An aspartate on a strand of glutaredoxin 2 from Actinomycetes, the target here, forms hydrogen bonds with four residues of a single nanobody loop. Beside that strand lies a helix rich in small side chains. Every structure and binding outcome below comes from computation, and nothing has been measured.

Target sequence: MKATLGITLIGRQGCHLCEEAQNILAGVIARFAAENPLIEYVIDDVDVDSDLELRDKYSDEVPVLLINGQQVAFLKFDADRIYSRLGDFAKN

Starting nanobody: QVQLVESGGGLVQPGGSLRLSCAASGSTISSALMGWYRQAPGKQRELVAHIISSGTTEYADSVKGRFTISRDNAKNTVYLQMNSLKPEDTAVYYCNEGPRFTGGGKRYRGREYFSWGQGTQVTVSS

Numbering is sequential along each chain and follows no antibody scheme. The aspartate is target Asp45. The binder's CDR3 loop pairs with the target strand from Tyr41 to Asp45 and also reaches the helix running from Gln22 to Glu35, which CDR1, CDR2 and the framework touch as well. Substitutions are always in the binder, and each trial is compared with the reference, the best design so far.

## Trial 1: F114I

Binder Phe114, in CDR3, rests on Ile29, Ala30 and Ala33 of the target helix. What happens when its ring gives way to a smaller, branched side chain?

Prediction: The variant is a better predicted binder and becomes the reference. Ile114 touches only Ala30, but binder Tyr113 now reaches target Ala33, and binder Arg111 hydrogen-bonds to the backbone of target Pro37. Removing the ring may let the surrounding loop settle more favorably.

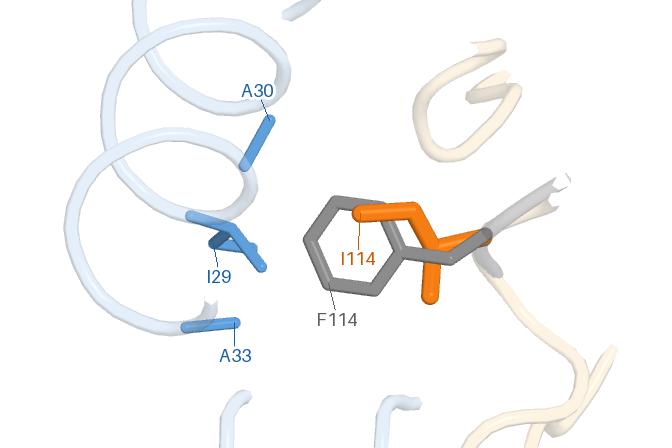
F114I beside target Ile29, Ala30 and Ala33, with the old side chain gray, the new one orange and target residues blue. These views use one predicted model apiece and draw its polar contacts as dashes; the text follows the consensus of the predictions, so the two can differ.

## Trial 2: L33V

Binder Leu33, in CDR1, lies against target Ala26. How does a shorter hydrophobic residue fare?

Prediction: The substitution is predicted to be neutral, so Leu33 stays. Valine touches target Asn23, Ala26 and Gly27. Binder Ser53 gains a hydrogen bond to Asn23, and binder Glu58 a salt bridge with target Arg31, yet these additions bring no clear advantage.

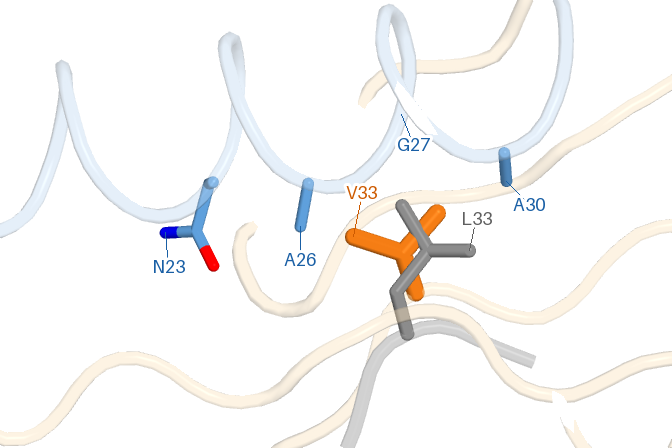
L33V with target Asn23, Ala26, Gly27 and Ala30.

## Trial 3: R111G

Binder Arg111, in CDR3, leans on target Pro37 and hydrogen-bonds to the backbone of Pro37 and Ile39. What follows from removing its side chain?

Prediction: Expected binding is about the same, and the reference is unchanged. Gly111 has no lasting target contact, and binder Tyr113 loses touch with target Ile29. The arginine's bonds probably add little, as is common where water competes for the same partners.

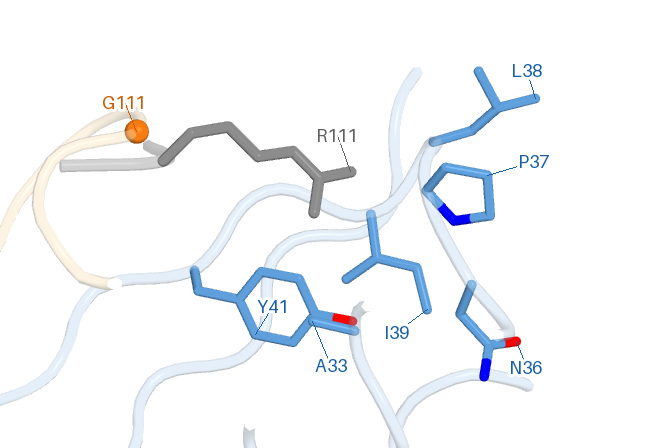
R111G near target Ala33, Asn36, Pro37, Leu38, Ile39 and Tyr41.

## Trial 4: Y108F

Binder Tyr108, in CDR3, lies against target Ile43, and their backbones share a hydrogen bond. Does the tyrosine's hydroxyl matter?

Prediction: Its removal is predicted to be neutral, and Tyr108 is retained. Phenylalanine preserves both interactions, which suggests that the ring and main chain do the work here.

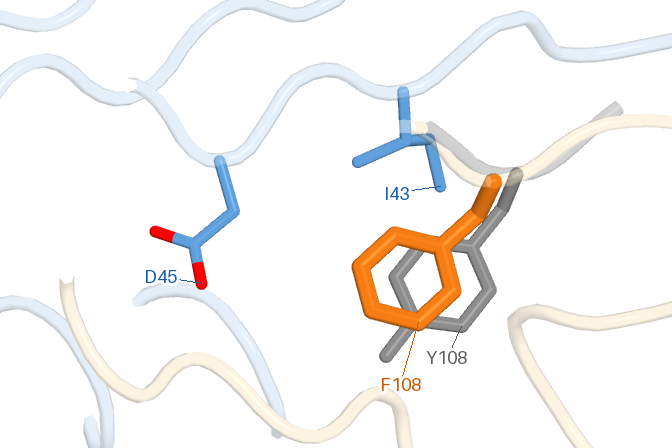
Y108F beside target Ile43 and Asp45.

## Trial 5: I52F

Binder Ile52, in CDR2, contacts Asn23 near the start of the target helix. What does an aromatic ring do here?

Prediction: This design is expected to be a much stronger binder, and it takes over as the reference. Phe52 contacts the same Asn23, so the contacts alone do not explain the gain. A broad, flat ring may cover the helix better where nearby target Gly27, lacking a side chain, leaves room.

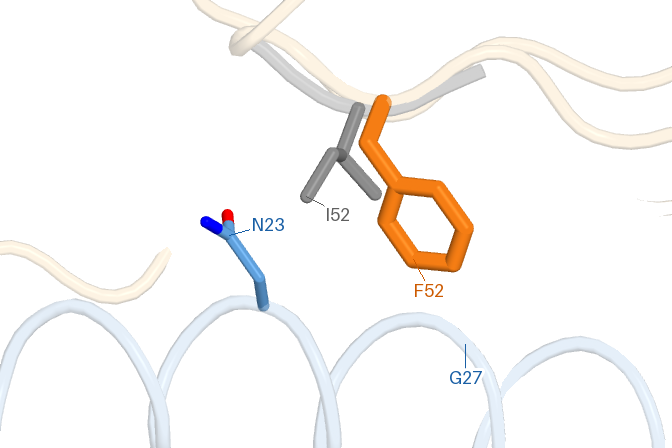
I52F with target Asn23 and Gly27.

## Trial 6: F52I+K106F

Binder Phe52 sits on target Asn23, while binder Lys106, in CDR3, bonds backbone to backbone with target Asp45. What if the first returns to isoleucine and the second becomes aromatic?

Prediction: The pair makes a far poorer predicted binder and is dropped. Both positions keep their partners. Undoing the previous trial's large gain could account for the loss, so the effect of Phe106 itself remains unclear.

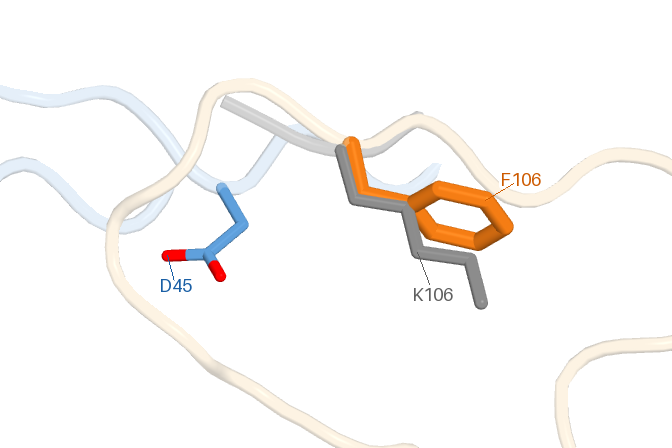
K106F, one of the two substitutions, beside target Asp45.

## Trial 7: F52N

The partner of binder Phe52 is a polar residue, target Asn23. How does another asparagine compare with the ring?

Prediction: F52N is predicted to be strongly deleterious, and Phe52 stays. Asn52 still touches Asn23 but gains no hydrogen bond. Since both hydrophobic isoleucine and polar asparagine fall well short, the ring's size and shape seem to be what counts.

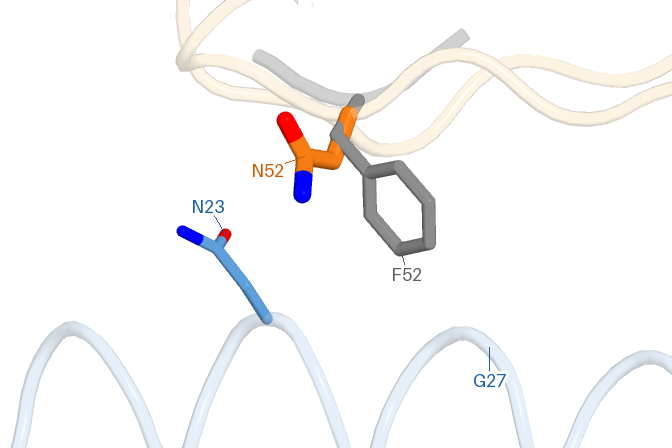
F52N with target Asn23 and Gly27.

## Trial 8: P99L+G105S

In CDR3, binder Pro99 rests on target Ala26 and Ile29, and binder Gly105 pairs its backbone with that of target Asp45. What comes of enlarging both?

Prediction: The result is expected to be a weaker binder, and neither substitution is kept. Leu99 leaves the helix for target Ile43. Ser105 retains the Asp45 bond and adds one to the backbone of target Asp47. Losing proline's rigidity and helix contacts is a plausible cause, though the two effects cannot be separated.

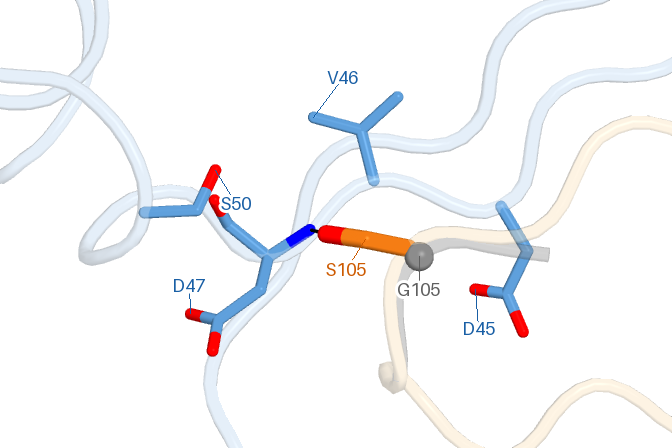
G105S, one of the two substitutions, near target Asp45, Val46, Asp47 and Ser50.

## Trial 9: I114L

Binder Ile114 touches target Ala30. Is its isomer, leucine, interchangeable with it?

Prediction: The leucine variant is a poorer predicted binder, so Ile114 remains. Leu114 also touches Ala30, leaving no change of partner to explain the result. Its different branching may fit this shallow surface less well.

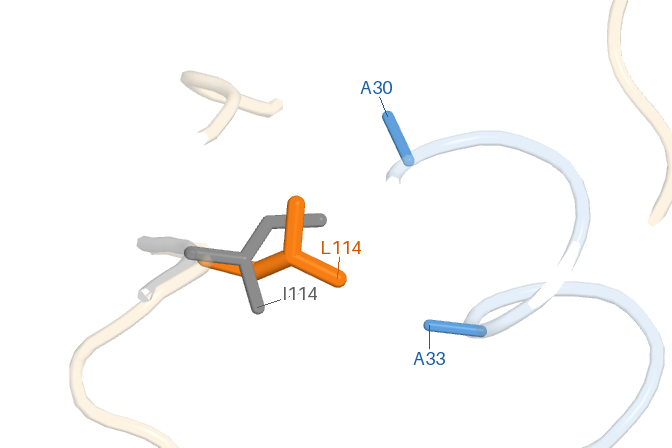
I114L beside target Ala30 and Ala33.

## Trial 10: L33V

Binder Leu33 still rests on target Ala26, but the reference now carries Phe52. What does valine do in this setting?

Prediction: No clear change in binding is expected, and leucine is kept. Val33 touches target Asn23 and Ala26, and the backbone of binder Ser53 bonds to Asn23. The new contacts may simply offset the smaller side chain.

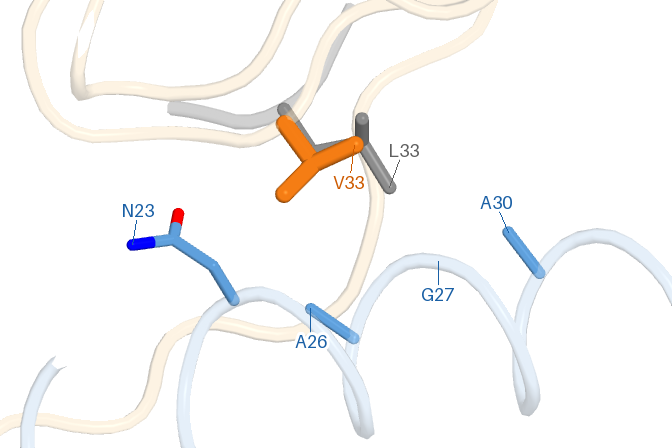
L33V with target Asn23, Ala26, Gly27 and Ala30.

## Trial 11: F101R

Binder Phe101, in CDR3, sits between the target's helix and strands, touching Leu9, Gln22, Leu25, Ala26, Ile29, Ile43 and Asp45. How does a long, positively charged side chain behave there?

Prediction: The variant is expected to be a much weaker binder and is set aside. Arg101 reaches only Gln22. Binder Arg109 picks up target Val42, but binder Gly103, Tyr108 and Tyr113 lose their contacts with target Asp45, Ile43 and Ala33, respectively. A charge is costly to bury in a largely hydrophobic pocket, and the ring probably anchors the rest of the loop.

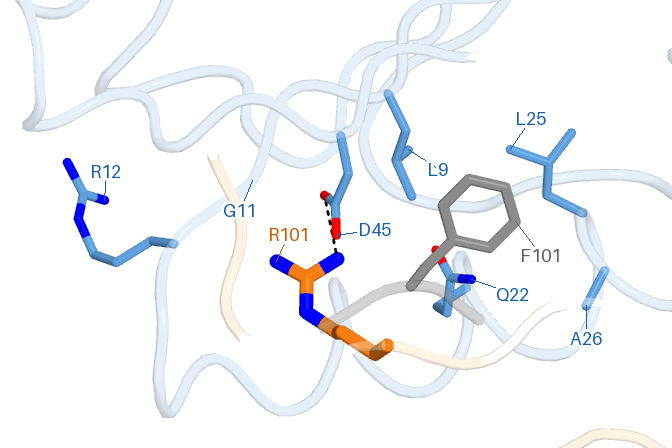
F101R among target Leu9, Gly11, Arg12, Gln22, Leu25, Ala26 and Asp45.

## Trial 12: T102D

The backbone of binder Thr102, in CDR3, hydrogen-bonds to target Gln13 and Asp45. What is the effect of a negative charge here?

Prediction: It is predicted to be neutral, and Thr102 stays. Asp102 loses the Gln13 bond but keeps the one to Asp45, despite the nearby like charge. That bond uses the binder's main chain, which may explain the tolerance.

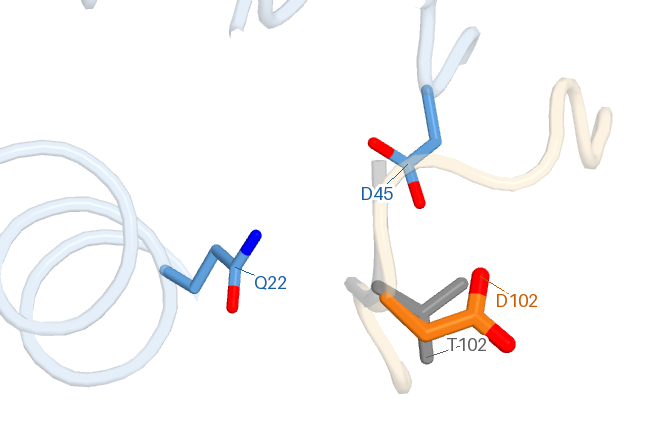
T102D beside target Gln22 and Asp45.

## Trial 13: I114P

Binder Ile114 lies against target Ala30. What happens with proline, which constrains the backbone?

Prediction: The substitution is predicted to be deleterious and is not carried forward. Pro114 touches target Ala33 instead, and binder Tyr113 loses its packing on target Ile29, Ala33 and Tyr41. Tyr113 gains a backbone bond to Tyr41, while binder Arg109 meets target Val42 and binder Arg111 forms a salt bridge with target Glu40. These gains apparently cannot replace the lost packing.

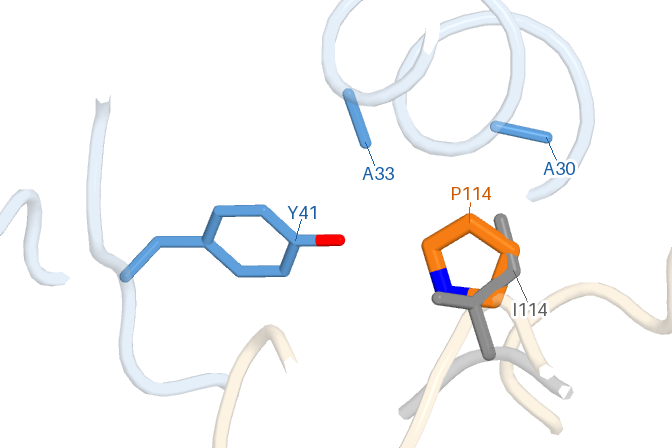
I114P with target Ala30, Ala33 and Tyr41.

## Trial 14: R111N+I114M

In the current reference, binder Arg111 only grazes target Pro37, and binder Ile114 touches target Ala30. How do asparagine and methionine fare together?

Prediction: Together they give a better predicted binder, which becomes the reference. Asn111 makes no persistent target contact, while Met114 spans Ala30 and Ala33. A flexible, unbranched chain may follow this surface better than the other residues tried. The neutral R111G result also points toward methionine, but neither substitution is tested alone.

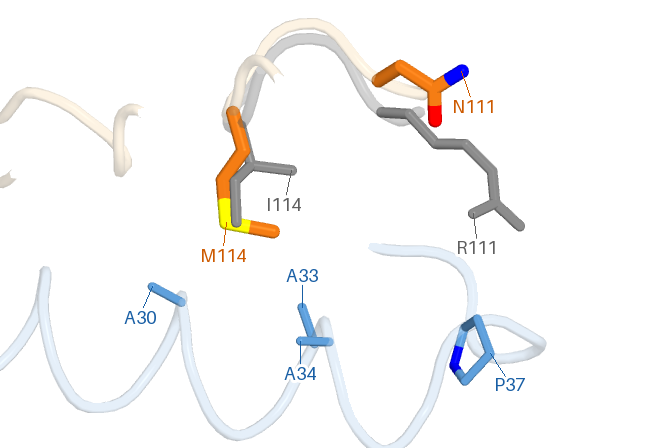
I114M and R111N near target Ala30, Ala33, Ala34 and Pro37.

## Trial 15: L33V

Binder Leu33 continues to contact target Ala26. With Asn111 and Met114 in place, how does valine compare?

Prediction: Once again the substitution is predicted to be neutral, and Leu33 is retained. Val33 touches target Asn23 and Ala26, and binder Ser53 bonds to Asn23 through both backbone and side chain. Either hydrophobic residue seems adequate here.

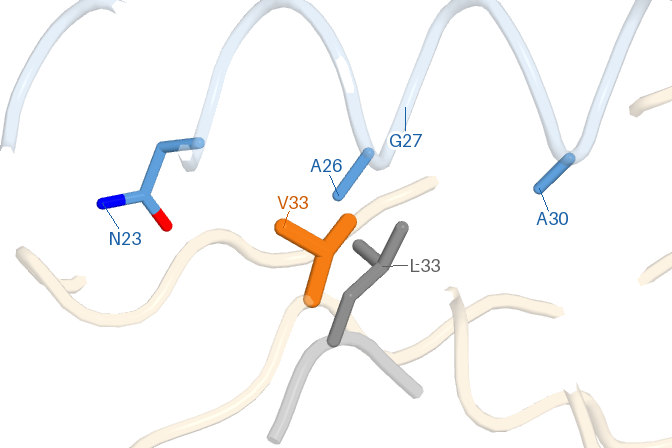
L33V with target Asn23, Ala26, Gly27 and Ala30.

## Trial 16: G105T

Binder Gly105 shares a backbone hydrogen bond with target Asp45. What does a branched, polar side chain change?

Prediction: Expected binding hardly moves, so Gly105 stays. Thr105 gives up the Asp45 bond and forms one to the backbone of target Asp47, perhaps an even trade. This tolerance hints that P99L caused the loss in trial 8, although serine may behave differently from threonine.

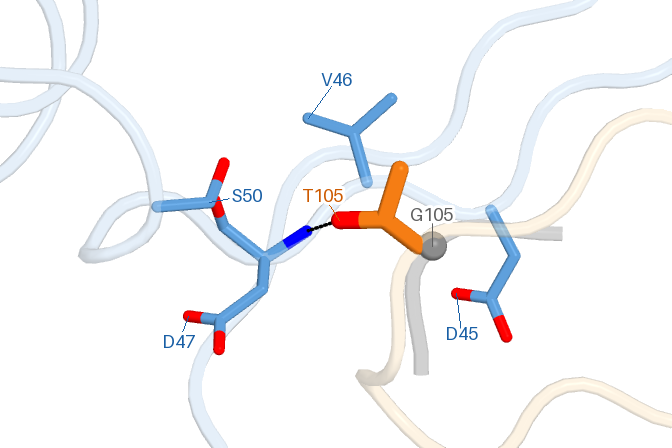
G105T near target Asp45, Val46, Asp47 and Ser50.

## What the target wants

The best design comes from trial 14. It differs from the start by I52F+R111N+F114M and is a far better predicted binder, with a confidently modelled interface.

Final nanobody: QVQLVESGGGLVQPGGSLRLSCAASGSTISSALMGWYRQAPGKQRELVAHIFSSGTTEYADSVKGRFTISRDNAKNTVYLQMNSLKPEDTAVYYCNEGPRFTGGGKRYRGNEYMSWGQGTQVTVSS

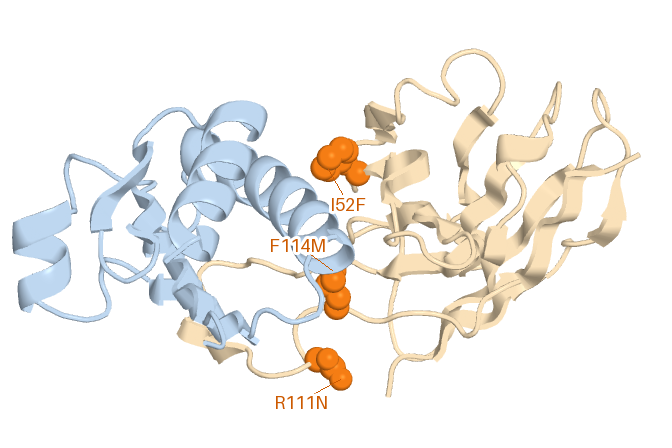
The final complex, with the target pale blue, the binder pale orange and the side chains that differ from the start as orange spheres.

The predictions favor two aromatic anchors on the binder. Phe101 fills the hydrophobic pocket between helix and strands, and Phe52 covers target Asn23 and, in the final model, Gly27. Binder position 114 does best with methionine over target Ala30 and Ala33, a result obtained alongside Asn111, with isoleucine next. Neighboring Tyr113 lies across target Ile29, Ala33, Tyr41 and Ile43.

Along the strand, the favored designs keep CDR3's backbone bonds to target Ile43 and Asp45 and the salt bridge from binder Arg107 to target Asp44, though Arg107 is never varied. Binder positions 33, 102, 105, 108 and 111 each tolerate a substitution, and extra polar contacts are no guarantee of stronger predicted binding.

The predictions argue against arginine at binder position 101, isoleucine or asparagine at 52, and phenylalanine, leucine or proline at 114. Less certainly, they also argue against replacing Pro99.